Scientist: The target is a putative bacterial nickel-responsive regulator: MSKLRFGVSVDKELLDVFDRVMKEKGYDNRSEYLRDLMRREVVDHTWDTEEQEVIGVAVYVYEHDKREVNDRILEHAHSHHDLVISTLHIHMDKKNCLEICVLRGKAGLVRRVGERIVAEKGVKFGRFIPATTGRDVV

The starting design is a 78-residue minibinder: MRRRRRRIRLELADDLTIELDEDGNLVFRIGDVEYRGKAEIRGRISFEELREGLRYVMSEEDLEAFIRALRSIRARNQ

Backbone model:
Amino acid sequence: MSKLRFGVSVDKELLDVFDRVMKEKGYDNRSEYLRDLMRREVVDHTWDTEEQEVIGVAVYVYEHDKREVNDRILEHAHSHHDLVISTLHIHMDKKNCLEICVLRGKAGLVRRVGERIVAEKGVKFGRFIPATTGRDVV
Amino acid sequence: MRRRRRRIRLELADDLTIELDEDGNLVFRIGDVEYRGKAEIRGRISFEELREGLRYVMSEEDLEAFIRALRSIRARNQ
Repeated sequence: MSKLRFGVSVDKELLDVFDRVMKEKGYDNRSEYLRDLMRREVVDHTWDTEEQEVIGVAVYVYEHDKREVNDRILEHAHSHHDLVISTLHIHMDKKNCLEICVLRGKAGLVRRVGERIVAEKGVKFGRFIPATTGRDVV
Repeated sequence: MRRRRRRIRLELADDLTIELDEDGNLVFRIGDVEYRGKAEIRGRISFEELREGLRYVMSEEDLEAFIRALRSIRARNQ
């Protein structure tokens, strides 16, 4: 319903390379690939502005016999009042815990807290995932 | 005869995957690292808030299967 059409002029050499990359990535047509590229750019831009409301996800692994680490992570996350909207703790084996922490708030804060969590001393592996454009949080 | 439970495979990022079934058997992979174990849910969890947060990192079908597995695991652990 709200789709628009537009056209662009593109250097032939650039387009030939673009089409080759497109097919290597598994896209069958330019419109599909362009839409995905535009979506990625919009998400990246949203996270460049520190005031945009976003959702980020921190996924990390730590050893559960290091209780101080878990307590520090939770204390740090909760010191930013409503930033943490959900936490999932999974006890994977006799030593390791997996946490999935969902953060909502301004992009600058979500990024700093999420990246701080996965970088906390005692976290064996972690990934911060910038998840949304921010439009859907309203 | 033993009925096989459906295993869910979630790709949260390019090199980050979780496999989980309703019995709590879990395989977590990040980069070249793999962890295997039995999932256990501790503390309170809001499945509504978890759903809202994860809807943008996985398909709706995968998310609902993941939530269903988590509910089953929590019920078994109580």

Where do they meet?

Colleague: Mainly on the target's strands. Binder Leu16, Leu26, Phe28, Ile30 and Tyr35 cover a patch including target Val59, Val61, Met92 and Phe125. Binder Lys38 and Glu40 form backbone hydrogen bonds with target Met92 and His91, while the helices reach target Val57 and Leu88. All structures and outcomes here are model predictions, not assay measurements.

Scientist: What does the first trial, Arg42Leu+Ser46Asp, do?

Colleague: Computed binding goes up sharply, making this the baseline. In the binder's loop, Leu42 trades arginine's hydrogen bond to target His91 for a backbone bond with His89. Asp46 has no lasting contact, but binder Leu50 gains target Leu88. Better backbone pairing may help, though neither edit is tested alone.

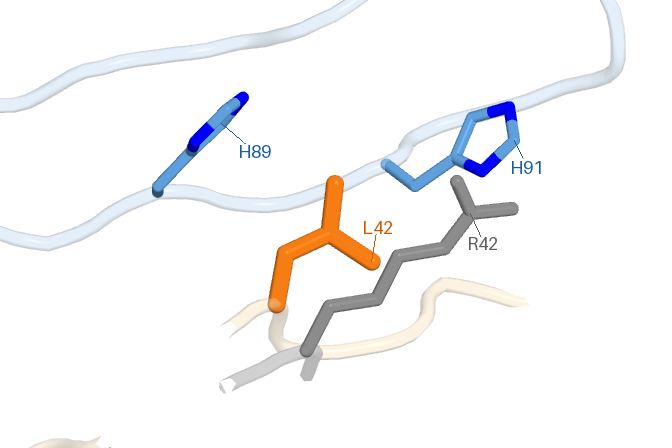
Arg42Leu beside target His89 and His91, with the old side chain gray, the new orange and target residues blue. Throughout, dashed lines are the polar contacts of just the one model drawn; only those that persist from model to model count as bonds in the text.

Scientist: And Arg7Tyr+Glu11His+Glu40Ile?

Colleague: Predicted affinity is about the same, so the baseline stays. On the first strand, Tyr7 remains free of steady contact, while His11 reaches target Gly26 and Tyr27. Ile40 keeps the bond to target His91, which needs only backbone atoms.

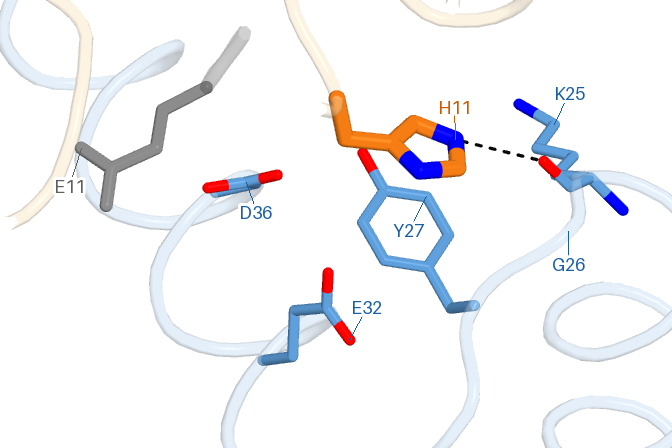
Glu11His near target Gly26 and Tyr27.

Scientist: What about Leu16Trp+Val33Ser+Val57Leu?

Colleague: That is predicted to destabilize the complex severely, and the variant cannot be placed reliably. In the baseline, binder Leu16 lies against target Val59 and Arg127, Val33 against target Phe125, and binder Val57 grazes the target. Tryptophan might crowd its site, or serine weaken a nonpolar contact, but that is conjecture.

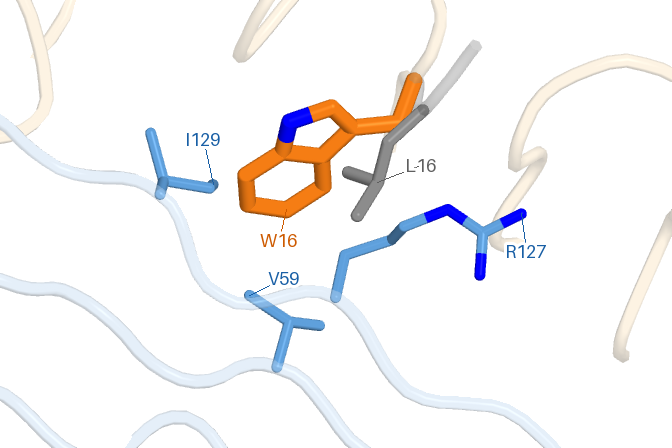
Leu16Trp laid onto the earlier pose, near target Val59, Arg127 and Ile129.

Scientist: How does Leu12His+Asp15Trp+Leu42Tyr fare?

Colleague: Computed binding is essentially unchanged, and the edits are dropped. Trp15 exchanges a salt bridge with target Arg127 for contact with Val59, Val61, Phe125 and Gly126. His12 reaches target Arg40 and Ile129, and Tyr42 keeps the backbone bond. Binder Leu16 loses its earlier partners, so gains and losses may cancel.

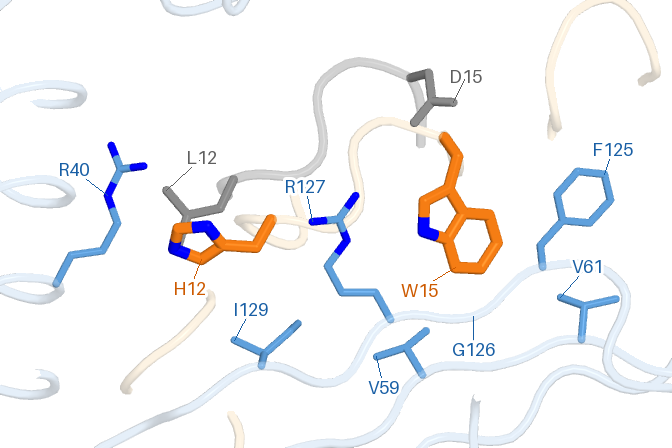
Asp15Trp and Leu12His among target Arg40, Val59, Phe125, Arg127 and Ile129.

Scientist: Then Tyr35Glu+Leu54Phe?

Colleague: It is expected to be a much weaker binder. Glu35, on the fourth strand, keeps target Met92 and Phe125 but loses Val61 and Asn96. In the first helix, position 54 shifts from target Val57 to Ile100 and Val102. A charge on nonpolar surface could be costly, as could the bulkier ring.

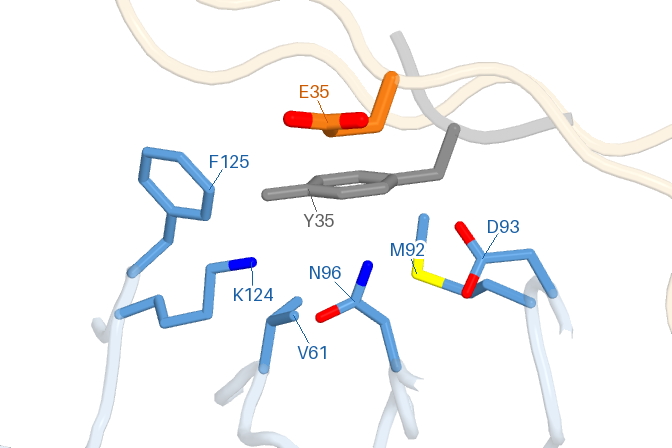
Tyr35Glu near target Val61, Met92, Asn96 and Phe125.

Scientist: What happens with Arg9Trp+Glu40Asp?

Colleague: Predicted affinity is far lower, and the contacts don't explain it. Binder position 9 has no steady target partner before or after, and Asp40 retains the backbone bond to target His91.

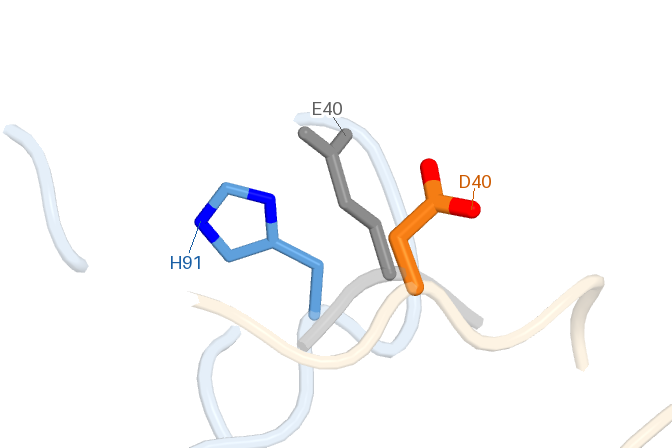
Glu40Asp beside target His91.

Scientist: And Ile30Phe+Tyr35Ile+Glu49Lys?

Colleague: This is predicted to bind more tightly and becomes the baseline. Phe30 covers target Phe125, Gly126 and Arg127 as isoleucine did, perhaps more fully with its flat ring. Ile35 keeps the same partners glutamate did, but is nonpolar, which suggests that losing tyrosine's reach is tolerable. Lys49 sits near the like charge of target Arg104, so not every edit need be helping.

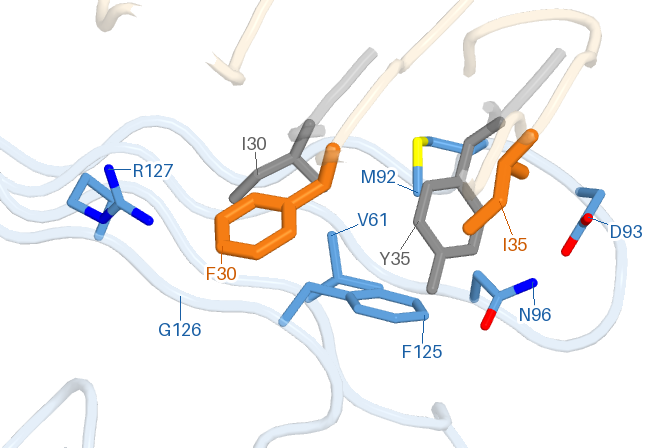
Tyr35Ile and Ile30Phe near target Met92, Phe125, Gly126 and Arg127.

Scientist: What does Leu12Phe+Tyr56Phe change?

Colleague: Predicted affinity holds level, and so the baseline stands. Phe12 extends onto target Val59, Ile100 and Ile129. Phe56 loses tyrosine's hydrogen bond to the target's Thr133 backbone, but gains a backbone bond with Arg39 and contact with Ala131 and Gly134. More contact does not necessarily improve the prediction.

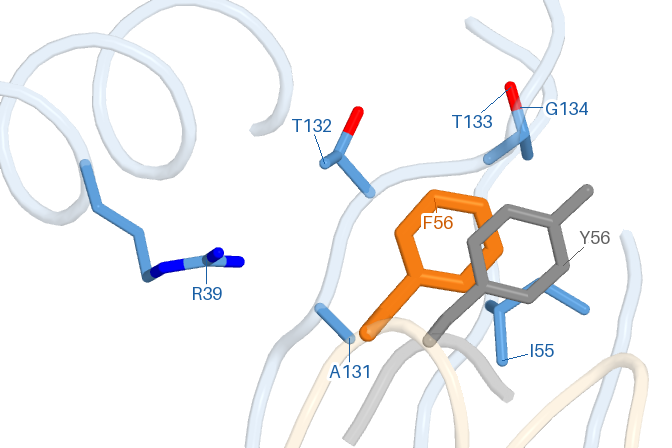
Tyr56Phe near target Arg39, Ile55 and Ala131 through Gly134.

Scientist: How about Ile8Val+Leu42Lys?

Colleague: The pair is predicted to stabilize the complex, giving a new baseline. Val8, like isoleucine, has no steady target contact. Lys42 keeps the backbone bond and rests against target His89 as well as His91. Its long, flexible chain may suit those rings, although Tyr42 touched both without a net gain, and Val8 could act through the fold.

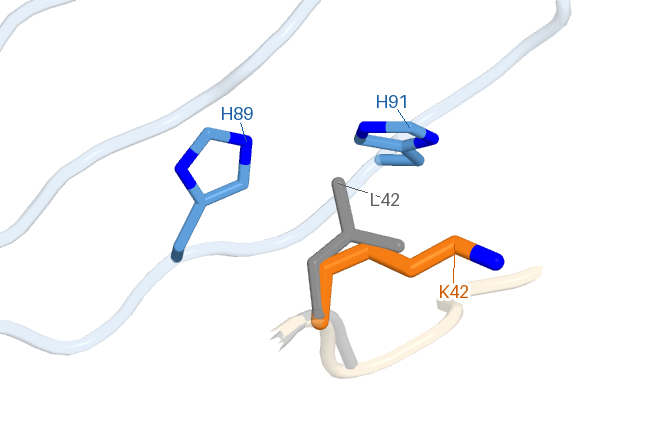
Leu42Lys beside target His89 and His91.

Scientist: And Gly53Ala+Val57Ala, in the first helix?

Colleague: Computed binding goes down steeply. Ala53 touches target Val102, but shortening binder Val57 loses target Val57 and Ala131. Binder Leu50 also leaves target Leu88, and binder Glu52 loses its salt bridge with target Arg104. The added methyl may push the helix away, or the smaller residue may leave it unsupported.

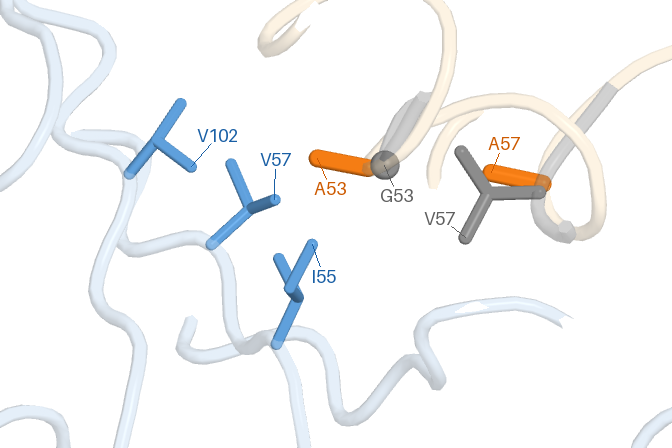
Gly53Ala and Val57Ala facing target Ile55, Val57 and Val102.

Scientist: What comes of Leu16Tyr+Phe28Ser+Phe66Leu?

Colleague: It is predicted to bind more weakly. Tyr16 adds target Phe125 and Gly126, but Ser28, on the third strand, gives up Val61 and Leu98. Leu66, in the second helix, no longer reaches target Leu88. Removing the two rings plausibly leaves nonpolar surface poorly covered.

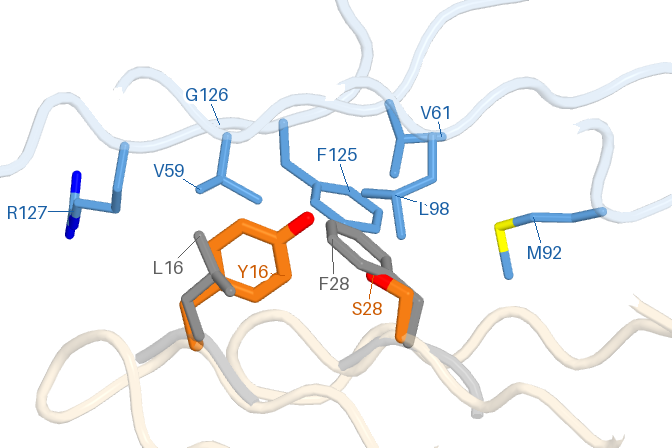
Leu16Tyr and Phe28Ser near target Val59, Val61, Met92, Leu98 and Phe125.

Scientist: And Glu40Ile+Tyr56Gln+Val57Ile?

Colleague: It is expected to bind about as well, leaving the baseline in place. Ile40 preserves the backbone bond, and Gln56 still touches target Ile55 and Ala131, so a ring seems optional there. Ile57 keeps target Val57 and swaps Ala131 for Ile129, remaining a branched, nonpolar partner.

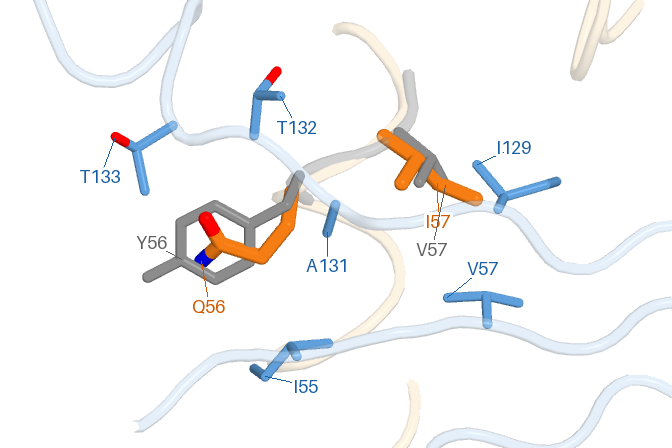
Tyr56Gln and Val57Ile near target Ile55, Val57, Ile129 and Ala131.

Scientist: What about Phe30Leu+Lys42Leu+Leu70Glu?

Colleague: Predicted affinity is much lower. Leu30 and Leu42 keep their predecessors' partners, but Glu70 only skims target Leu88, which binder Leu70 covered. Binder Leu50 and Leu54 also lose target Leu88 and Val57, respectively. I suspect the charge unsettles the helices, though the other edits alter positions changed in earlier gains.

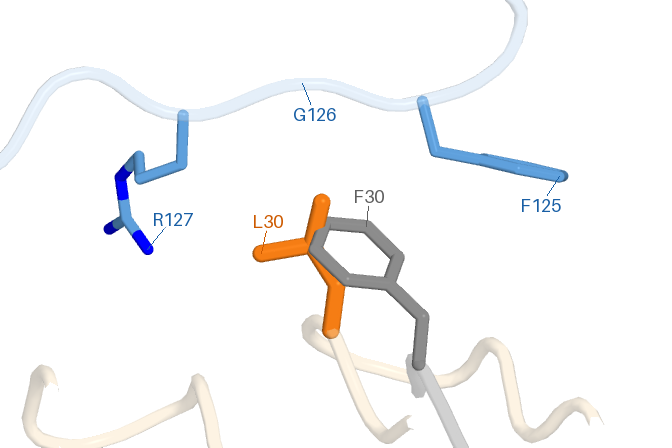
Phe30Leu beside target Phe125, Gly126 and Arg127.

Scientist: How does Ala39Leu+Leu50Ile do?

Colleague: It is predicted to destabilize the complex greatly, with no trustworthy arrangement emerging. In the baseline, binder Ala39 brushes target Ile90 and His91, and Leu50 sits against target Leu88. Leucine might crowd the backbone pairing, or isoleucine's branching might fit the helix poorly; the cause is uncertain.

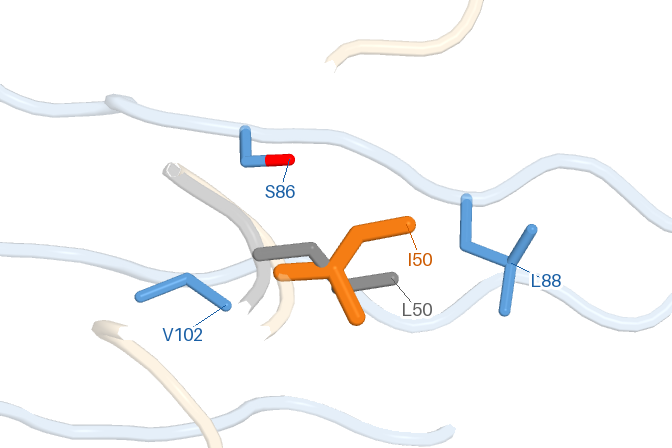
Leu50Ile laid onto the earlier pose, near target Ser86, Leu88 and Val102.

Scientist: And Ile18Leu+Glu40Arg?

Colleague: Computed binding hardly moves, so neither edit is kept. Leu18, on the second strand, settles against target Leu98, while binder Leu26 and Phe28 lose target Ile90 and Phe125, respectively. Arg40 reverses the charge yet keeps the bond to target His91, again suggesting a backbone role.

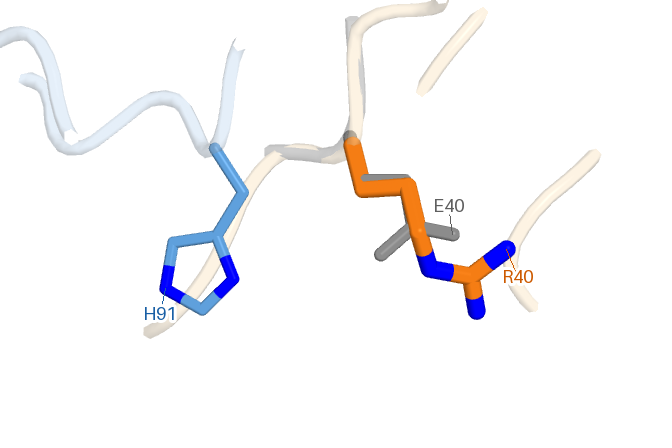
Glu40Arg beside target His91.

Scientist: What does Gly37Arg+Asp46Ser do?

Colleague: It is expected to be a weaker binder. Arg37 gains contact with target Met92 and a salt bridge with Asp93, but neighbouring binder Lys38 loses its backbone bond to Met92. Replacing glycine may distort that strand edge. Ser46 grazes target Ser86 much as aspartate did, though it also undoes an edit from the first trial.

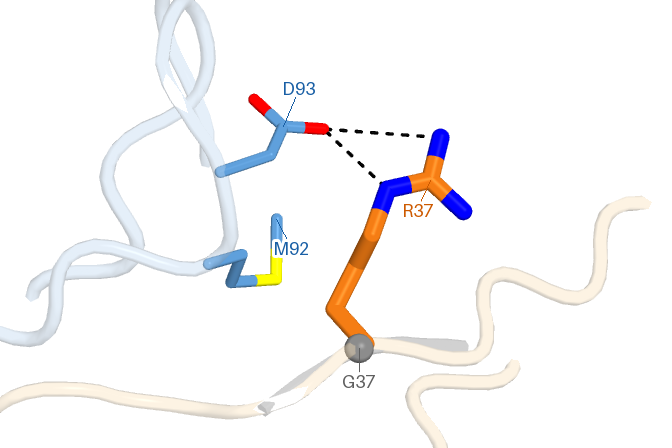
Gly37Arg near target Met92 and Asp93.

Scientist: Which design is best overall?

Colleague: The baseline reached with Ile8Val+Leu42Lys. Relative to the start it carries Ile8Val+Ile30Phe+Tyr35Ile+Arg42Lys+Ser46Asp+Glu49Lys, and it is predicted to bind far more tightly, with a confidently modelled interface.

Its sequence is: MRRRRRRVRLELADDLTIELDEDGNLVFRFGDVEIRGKAEIKGRIDFEKLREGLRYVMSEEDLEAFIRALRSIRARNQ

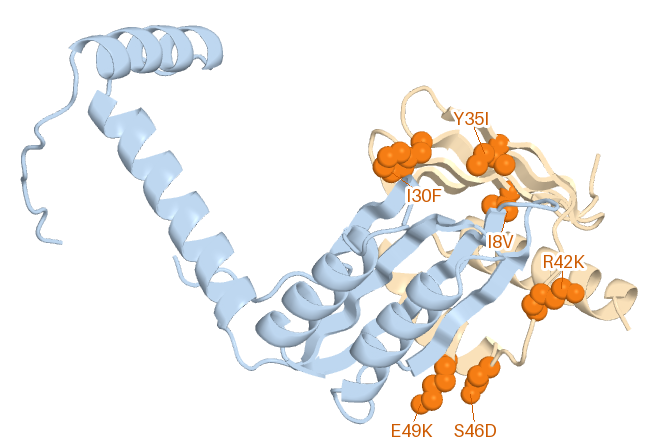
The whole final complex, target pale blue and binder pale orange, with side chains that differ from the start as orange spheres.

Scientist: So what does this target want from a binder?

Colleague: The predictions favor nonpolar cover for its strands, alongside backbone pairing. Binder Leu16, Leu26, Phe28, Phe30, Val33 and Ile35 cover the patch around target Val59, Val61, Met92 and Phe125, with aromatic rings favored at 28 and 30. Binder Leu50, Phe66 and Leu70 surround target Leu88, while binder Leu54 and a valine or isoleucine at 57 meet target Val57.

Binder positions 38, 40 and 42 bond to the backbone of target Met92, His91 and His89. Position 40 accepts glutamate, isoleucine or arginine, and the best design has lysine at 42. Binder Asp15 and Glu52 add salt bridges to target Arg127 and Arg104.

Because the edits came in groups, the warnings are inferences. The predictions argue against charge at binder positions 35 and 70, shrinking 28 or 57, and adding bulk at 16, 54 or the small residues Gly37, Ala39 and Gly53. They favor keeping the backbone bonds and nonpolar cover intact over simply adding contacts.